Interviewer: The target is a response regulator receiver protein from Nostocales.

Target sequence: MNKIYGSHNFENVNLSDDTKDLDILPELTILVVDDDENMRLSLTDIFEICGIKVMTASNALEAFDLVEKFKLDLLISDINMPGENGYWLIEQIRKITSPKKSEIPAIAYTGNTEANAQKKALASGFQTYIQKPSKIQHLLTEVTKLLKFSQKLPGN

Starting binder: PPRRRRWRIRRIYRRLPRRSPLLAILFRHLMRRNPQSIDEFLEELLDKLEAAEDDDDDDDDFDEEIFRIFIRFFRALR

Here is the predicted structure of the unmutated complex.
Amino acid sequence: MNKIYGSHNFENVNLSDDTKDLDILPELTILVVDDDENMRLSLTDIFEICGIKVMTASNALEAFDLVEKFKLDLLISDINMPGENGYWLIEQIRKITSPKKSEIPAIAYTGNTEANAQKKALASGFQTYIQKPSKIQHLLTEVTKLLKFSQKLPGN
Amino acid sequence: PPRRRRWRIRRIYRRLPRRSPLLAILFRHLMRRNPQSIDEFLEELLDKLEAAEDDDDDDDDFDEEIFRIFIRFFRALR
């Protein structure tokens, strides 16, 4: 990791900016689940700039299979998908016996505008709800927070 | 030219972290990949940073514009 400028700036920059941990990422893998190919590609680009490996799935059944087969550090999933939806996906993941898989940090990233969508997503097992469209900075901030709380980042 | 490139890099590093620590991190990731269009990338980025210097605008809109520049040049690496 080549740090070209330090954190020694004494101006009142936001001290709680969790995204600084993205500079020193270990080998992390994020699963992105969305039936829209352009969304999968866009999110892949964002995370790969950060040096994060991305796996993708176009539906809930494919996503569940990947969670069972691979070591994944964070899930980002749409809710409204053909077939099984994101609520079903996270509920099945939370039922997996292995805590390493069932406790995966999960973000619902969706265009759902229903008034209860956030409450329902959290009740289903997501930790964070982000409504599309979202600023890239907001998405990366929430990803970093969850990775830090799950101890996937070295800053603990 | 290497001298002009170094000068642009210094000016970006002075400005970018003060606006967004996240953007500074992403800039470092891109620089490690050594993009073939590096001079064009640095010039465009510095122009945007200098144009916003006297601006008290919403940082979110500016940050998103810079993210789009980063993504465009990242895709050119592929």

Designer: Every structure and outcome here is a computed prediction, not a measurement.

Interviewer: How would you describe the impact of the binder replacements Pro21→Leu and Leu22→Ile on binding?

Designer: Negative, most likely. In the binder's second helix, Leu22 rests against target Gln137 and Leu140, while Pro21 grazes target Asp17. Isoleucine branches closer to the backbone and may fit less well, but the variant cannot be placed reliably, so the cause is uncertain.

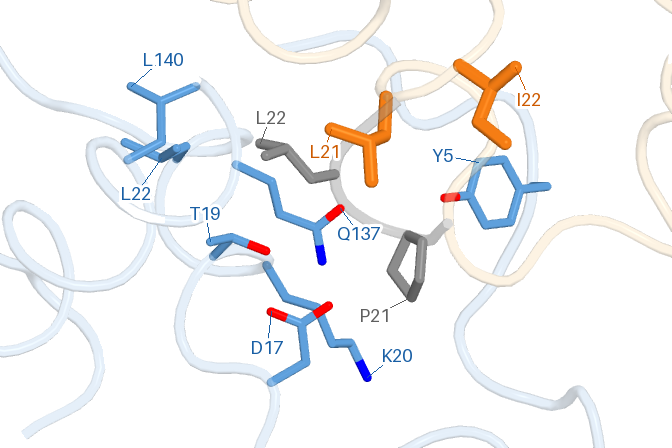
Leu22→Ile and Pro21→Leu on the earlier pose near target Asp17, Gln137 and Leu140, with old side chains gray, new ones orange and target residues blue. Throughout, dashed lines are the polar contacts of just the one model drawn; the text goes by what most predictions agree on, which may be fewer bonds.

Interviewer: How do Leu22→Met and His29→Asn change binding?

Designer: They leave predicted binding about as it is. The pose shifts, and flexible Met22 keeps target Leu140 while trading Gln137 for the target's Thr19 and Leu22. Asn29 gives up histidine's packing against target Ile49 and Cys50, and its hydrogen bond moves from the backbone of target Leu22 to that of Ile49. Neither is kept.

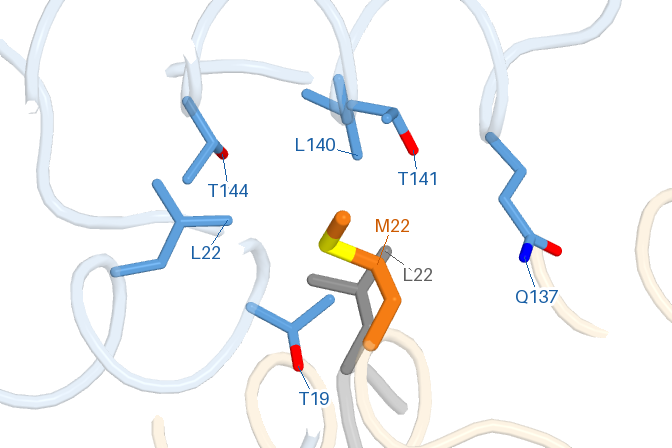
Leu22→Met with target Thr19, Leu22, Gln137 and Leu140.

Interviewer: Do Ile25→Leu, His29→Leu, Asp55→Glu and Glu64→Asp strengthen binding?

Designer: No, predicted binding weakens, and no dependable pose emerges. Leucine cannot supply His29's side-chain hydrogen bond, and aspartate may be too short to reach the backbone of target Ile136 as Glu64 does. Ile25 normally meets the target's Thr19 and Leu22, while Asp55 has no steady partner.

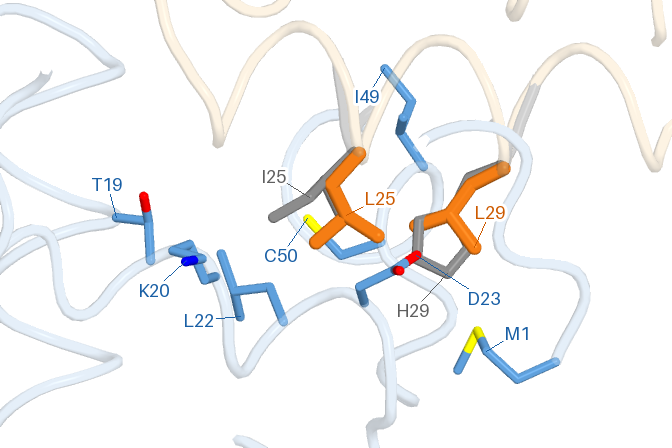
Ile25→Leu and His29→Leu on the earlier pose near target Thr19, Leu22, Ile49 and Cys50.

Interviewer: Is the variant with Pro21→Arg, Arg32→Asn, Phe74→Lys and Arg78→Asn an upgrade or a downgrade?

Designer: A predicted downgrade, with its placement unresolved. Binder positions 21 and 32 only skim the target. The likelier costs are losing Phe74's ring against target Glu48 and Ile49, and Arg78's salt bridges to target Asp45 and Glu48.

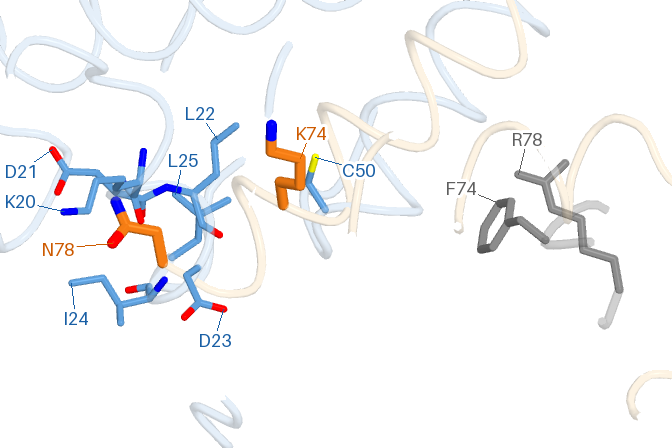
Phe74→Lys and Arg78→Asn on the earlier pose, with target Lys20 through Leu25 and Cys50 drawn.

Interviewer: Are Leu22→Met, Arg28→Met, Asp60→Glu and Phe67→Met likely to be harmful?

Designer: Yes, likely harmful, with no trustworthy pose. Met22 is tolerated in an earlier variant, so suspicion falls elsewhere. The binder loses Arg28's salt bridge to target Asp23 and Phe67's ring against target Ile136, while the acid beside target Lys135 lengthens.

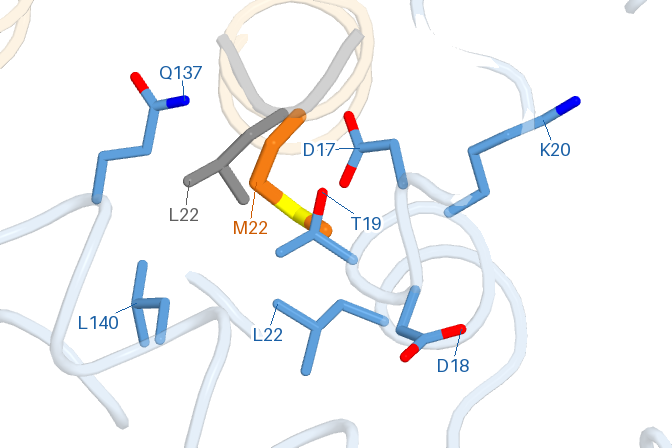
Leu22→Met on the earlier pose near target Thr19, Leu22, Gln137 and Leu140.

Interviewer: What impact do Glu64→Lys and Arg78→Lys have?

Designer: Probably negative. Binder Glu64 lies against target Lys135 and Ile136, so reversing its charge may bring repulsion and break its bond to the target backbone. Lys78 stays positive but may bridge target Asp45 and Glu48 less well than arginine. Without a credible pose, both explanations are tentative.

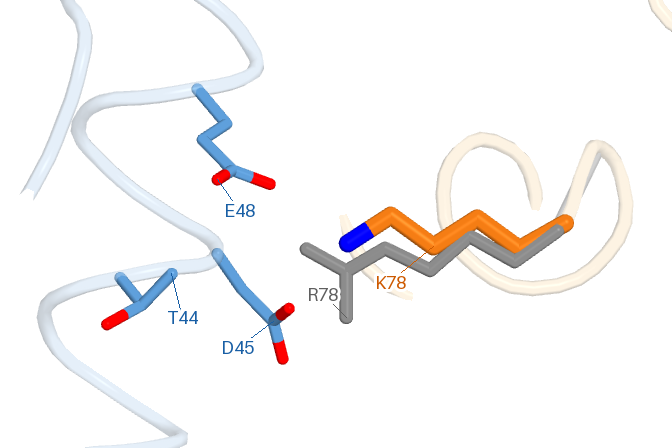
Arg78→Lys on the earlier pose near target Thr44, Asp45 and Glu48.

Interviewer: Briefly, what do Pro17→Lys and Ile25→Leu do to binding?

Designer: The predictions show little change. Lys17, in the first helix, brushes target Asp18 where proline has no steady contact. Leu25 keeps the target's Leu22 but loses Thr19. The pose shifts and adds packing against target Val13 and Leu15, perhaps offsetting that loss. The starting design stays.

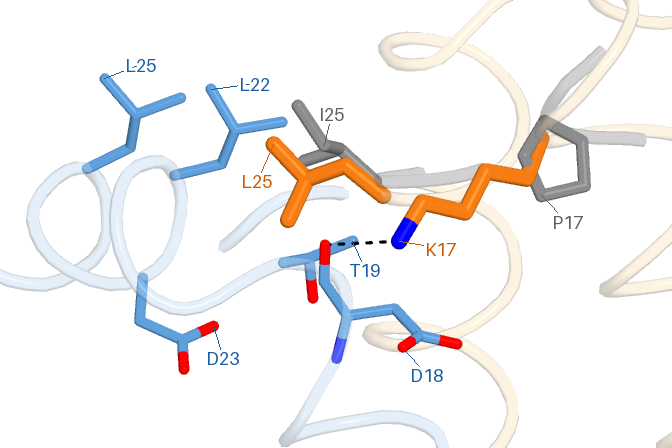
Ile25→Leu and Pro17→Lys, with the old binder laid onto the new pose, near target Asp18, Thr19 and Leu22.

Interviewer: Do Pro17→Lys and Phe74→Tyr give stronger binding than the best design so far?

Designer: Yes, stronger binding is predicted, and both carry forward. Tyr74 preserves the ring's contacts with target Glu48 and Ile49, adds Asp45 and hydrogen-bonds to Glu48. A ring with a hydroxyl seems to suit this partly oily, partly acidic surface. Lys17 gains a hydrogen bond to target Ser16, so the credit may be shared. In the shifted pose, binder Ile71 reaches target Ile46, though binder Arg78 loses its bridge to Glu48.

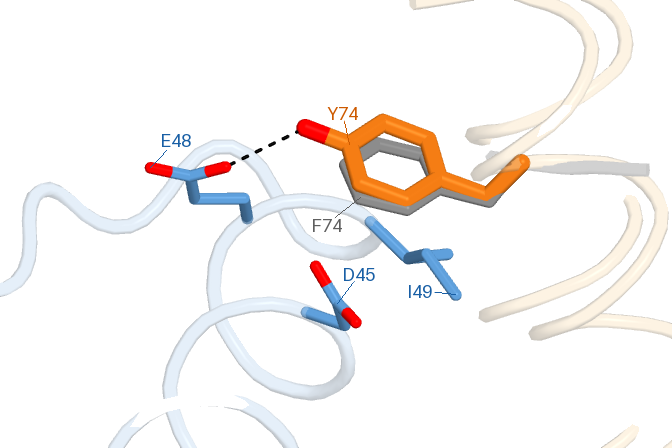
Phe74→Tyr, with the old binder laid onto the new pose, beside target Asp45, Glu48 and Ile49.

Interviewer: Are Leu22→Met and Asp60→Ala an upgrade or a downgrade?

Designer: Neither; a sideways move in the predictions, and not retained. Met22 holds target Leu140 but lets go of Gln137. Ala60 still touches target Lys135 without the salt bridge aspartate now makes, suggesting that this bridge is dispensable.

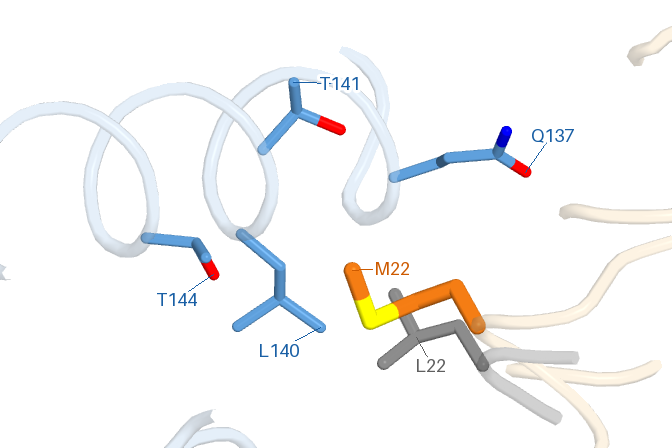
Leu22→Met with target Gln137, Leu140, Thr141 and Thr144.

Interviewer: Would His29→Asn and Asp63→Ile be harmful?

Designer: No, likely beneficial, and both join the best design so far. Asn29 exchanges contact with target Cys50 for a hydrogen bond to the backbone of target Ile49. In the fourth helix, Ile63 settles against target Gln137, which aspartate only grazes, though binder Leu22 loses that contact. The earlier Asn29 variant is neutral, which hints at a contribution from Ile63 without isolating it.

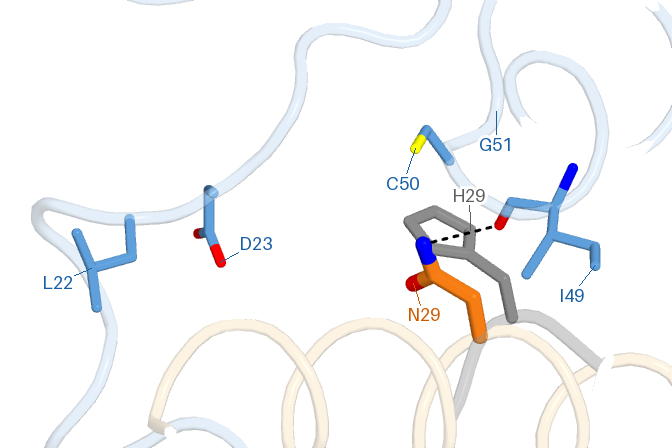
His29→Asn with target Leu22, Ile49 and Cys50.

Interviewer: How would you describe the impact of Arg3→Asn, Ile63→Ser, Phe67→Val and Ile71→His?

Designer: Strongly negative, most likely. Ser63 loses target Gln137, and Val67 keeps only Ile136 of the ring's target partners, Ile136, Gln137 and Leu140. As the pose shifts, His71 leaves target Ile46 for Ser42 and a hydrogen bond to Asp45. Position 3 makes no steady contact either way. I infer that the new bond cannot repay so much lost nonpolar packing.

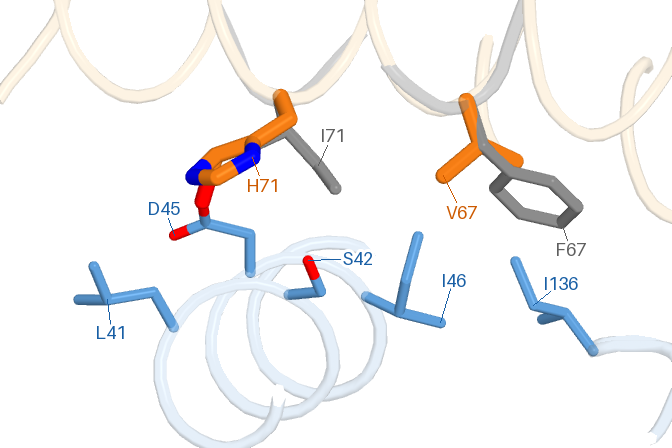
Ile71→His and Phe67→Val, with the old binder laid onto the new pose, near target Ser42, Asp45, Ile46 and Ile136.

Interviewer: How do Ile63→Val and Glu64→Arg change binding?

Designer: They sharply erode predicted binding. Val63 still meets target Gln137, but Arg64 loses all of glutamate's steady contacts, including hydrogen bonds to the backbone of target Ile136 and Gln137. The pose moves, and binder Phe67 loses Gln137. As with lysine, a positive charge beside target Lys135 is the likely problem.

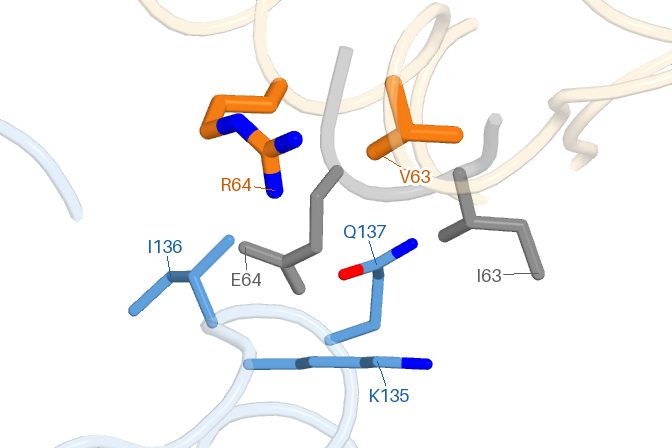
Glu64→Arg and Ile63→Val with target Lys135, Ile136 and Gln137.

Interviewer: Do Arg28→Glu and Leu30→Pro bring stronger binding?

Designer: No, predicted binding is far weaker, and the placement is unreliable. Binder Arg28 touches target Leu15 and pairs with Asp23, which glutamate would tend to repel. Proline removes the leucine against target Ile49 and may distort the second helix. Either could be responsible.

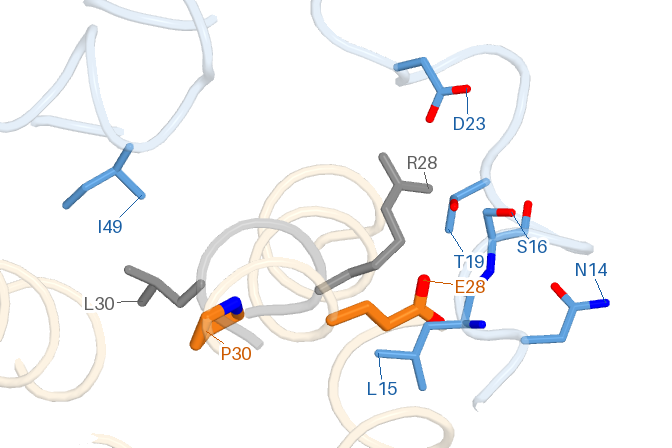
Arg28→Glu and Leu30→Pro on the earlier pose near target Leu15, Asp23 and Ile49.

Interviewer: Is the variant with Asn34→Arg and Phe67→Asp an upgrade or a downgrade?

Designer: A large predicted downgrade. Loop position 34 loses only a glancing contact with target Phe10. Asp67 hydrogen-bonds to target Gln137 but no longer reaches Leu140, and it puts a charge against target Ile136. Binder Glu64 also loses its bonds to the target backbone. A polar contact apparently cannot substitute for the ring.

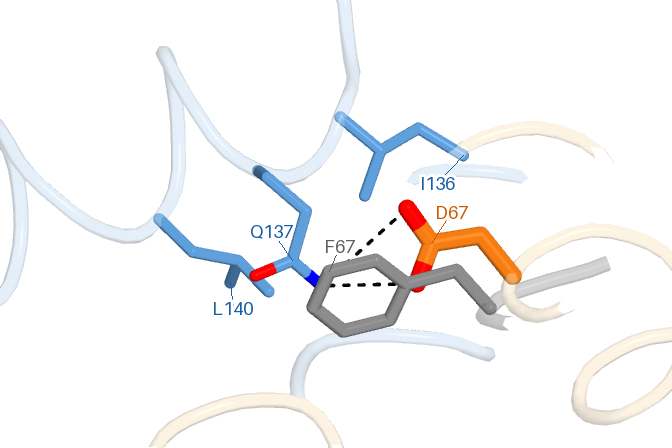
Phe67→Asp with target Ile136, Gln137 and Leu140.

Interviewer: Are Asn29→Trp and Asn34→His likely to hurt?

Designer: Yes, probably severely. Trp29 forfeits the bond to the backbone of target Ile49 and merely skims target Asp23, Leu25 and Cys50. Binder Leu26 and Ile71 lose target Ile49 and Ile46, respectively, suggesting that the bulky ring disturbs the fit. His34 grazes target Phe10 just as asparagine does.

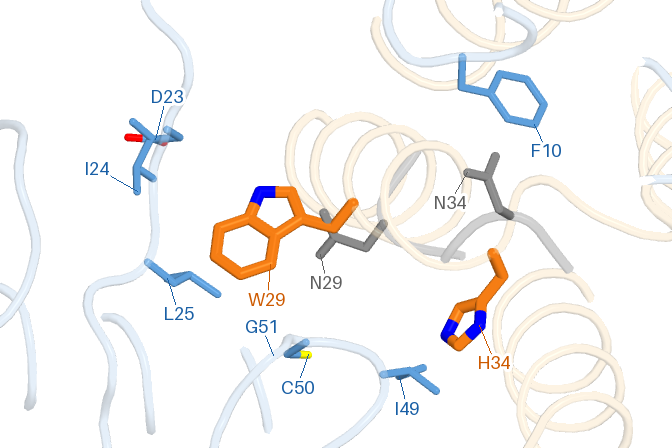
Asn29→Trp and Asn34→His with target Phe10, Asp23, Ile49 and Cys50.

Interviewer: What is the impact of Met31→Val, Pro35→Val, Ile63→Val and Phe67→Tyr?

Designer: Positive, most likely, and all four are kept. Tyr67 retains target Ile136, Gln137 and Leu140 and adds a hydrogen bond to Gln137, as does binder Ser20. Val63 maintains isoleucine's contact with Gln137, while Val31 and Val35 shed faint contacts with target Phe10. Tyrosine is a plausible source of the gain, since it adds a bond without sacrificing the ring, but it is not tested alone.

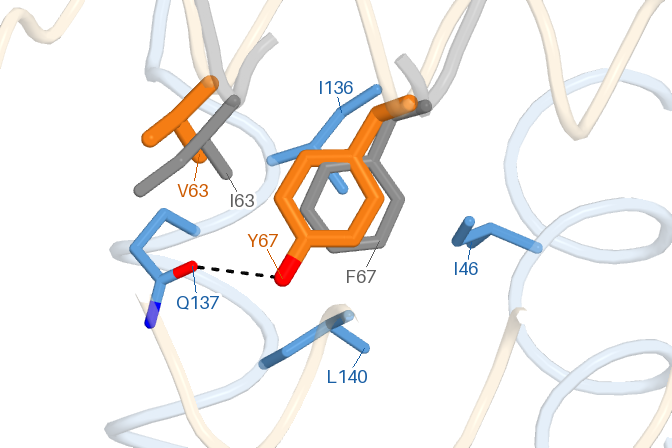
Phe67→Tyr and Ile63→Val with target Ile136, Gln137 and Leu140.

Interviewer: Which design is best overall?

Designer: That last variant, which has a confidently modelled interface and is predicted to bind far better than the start. It carries Pro17→Lys, His29→Asn, Met31→Val, Pro35→Val, Asp63→Val, Phe67→Tyr and Phe74→Tyr.

Final binder: PPRRRRWRIRRIYRRLKRRSPLLAILFRNLVRRNVQSIDEFLEELLDKLEAAEDDDDDDDDFVEEIYRIFIRFYRALR

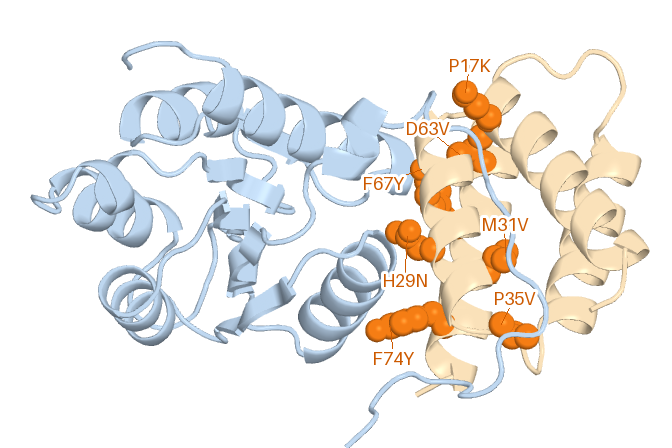
The final complex, with the target pale blue, the binder pale orange and side chains that differ from the start as orange spheres.

Interviewer: What does this target want from a binder?

Designer: The predictions favor nonpolar packing edged with hydrogen bonds, mainly from the binder's second and fourth helices. Tyrosines at binder positions 67 and 74 provide both, against target Ile136, Gln137 and Leu140 and against Asp45, Glu48 and Ile49, respectively. Aliphatic side chains suit binder positions 22, 25, 26, 30, 63 and 71, and compact Asn29 reaches the target backbone.

They also favor matched charges: binder Glu64 beside target Lys135, Lys17 by target Asp18, Arg28 by target Asp23, and Arg75 and Arg78 by target Asp45. Although these inferences come from combined replacements, they argue against a positive charge at binder position 64, losing the rings at 67 or 74, tryptophan at 29, and an acid at 28 together with proline at 30.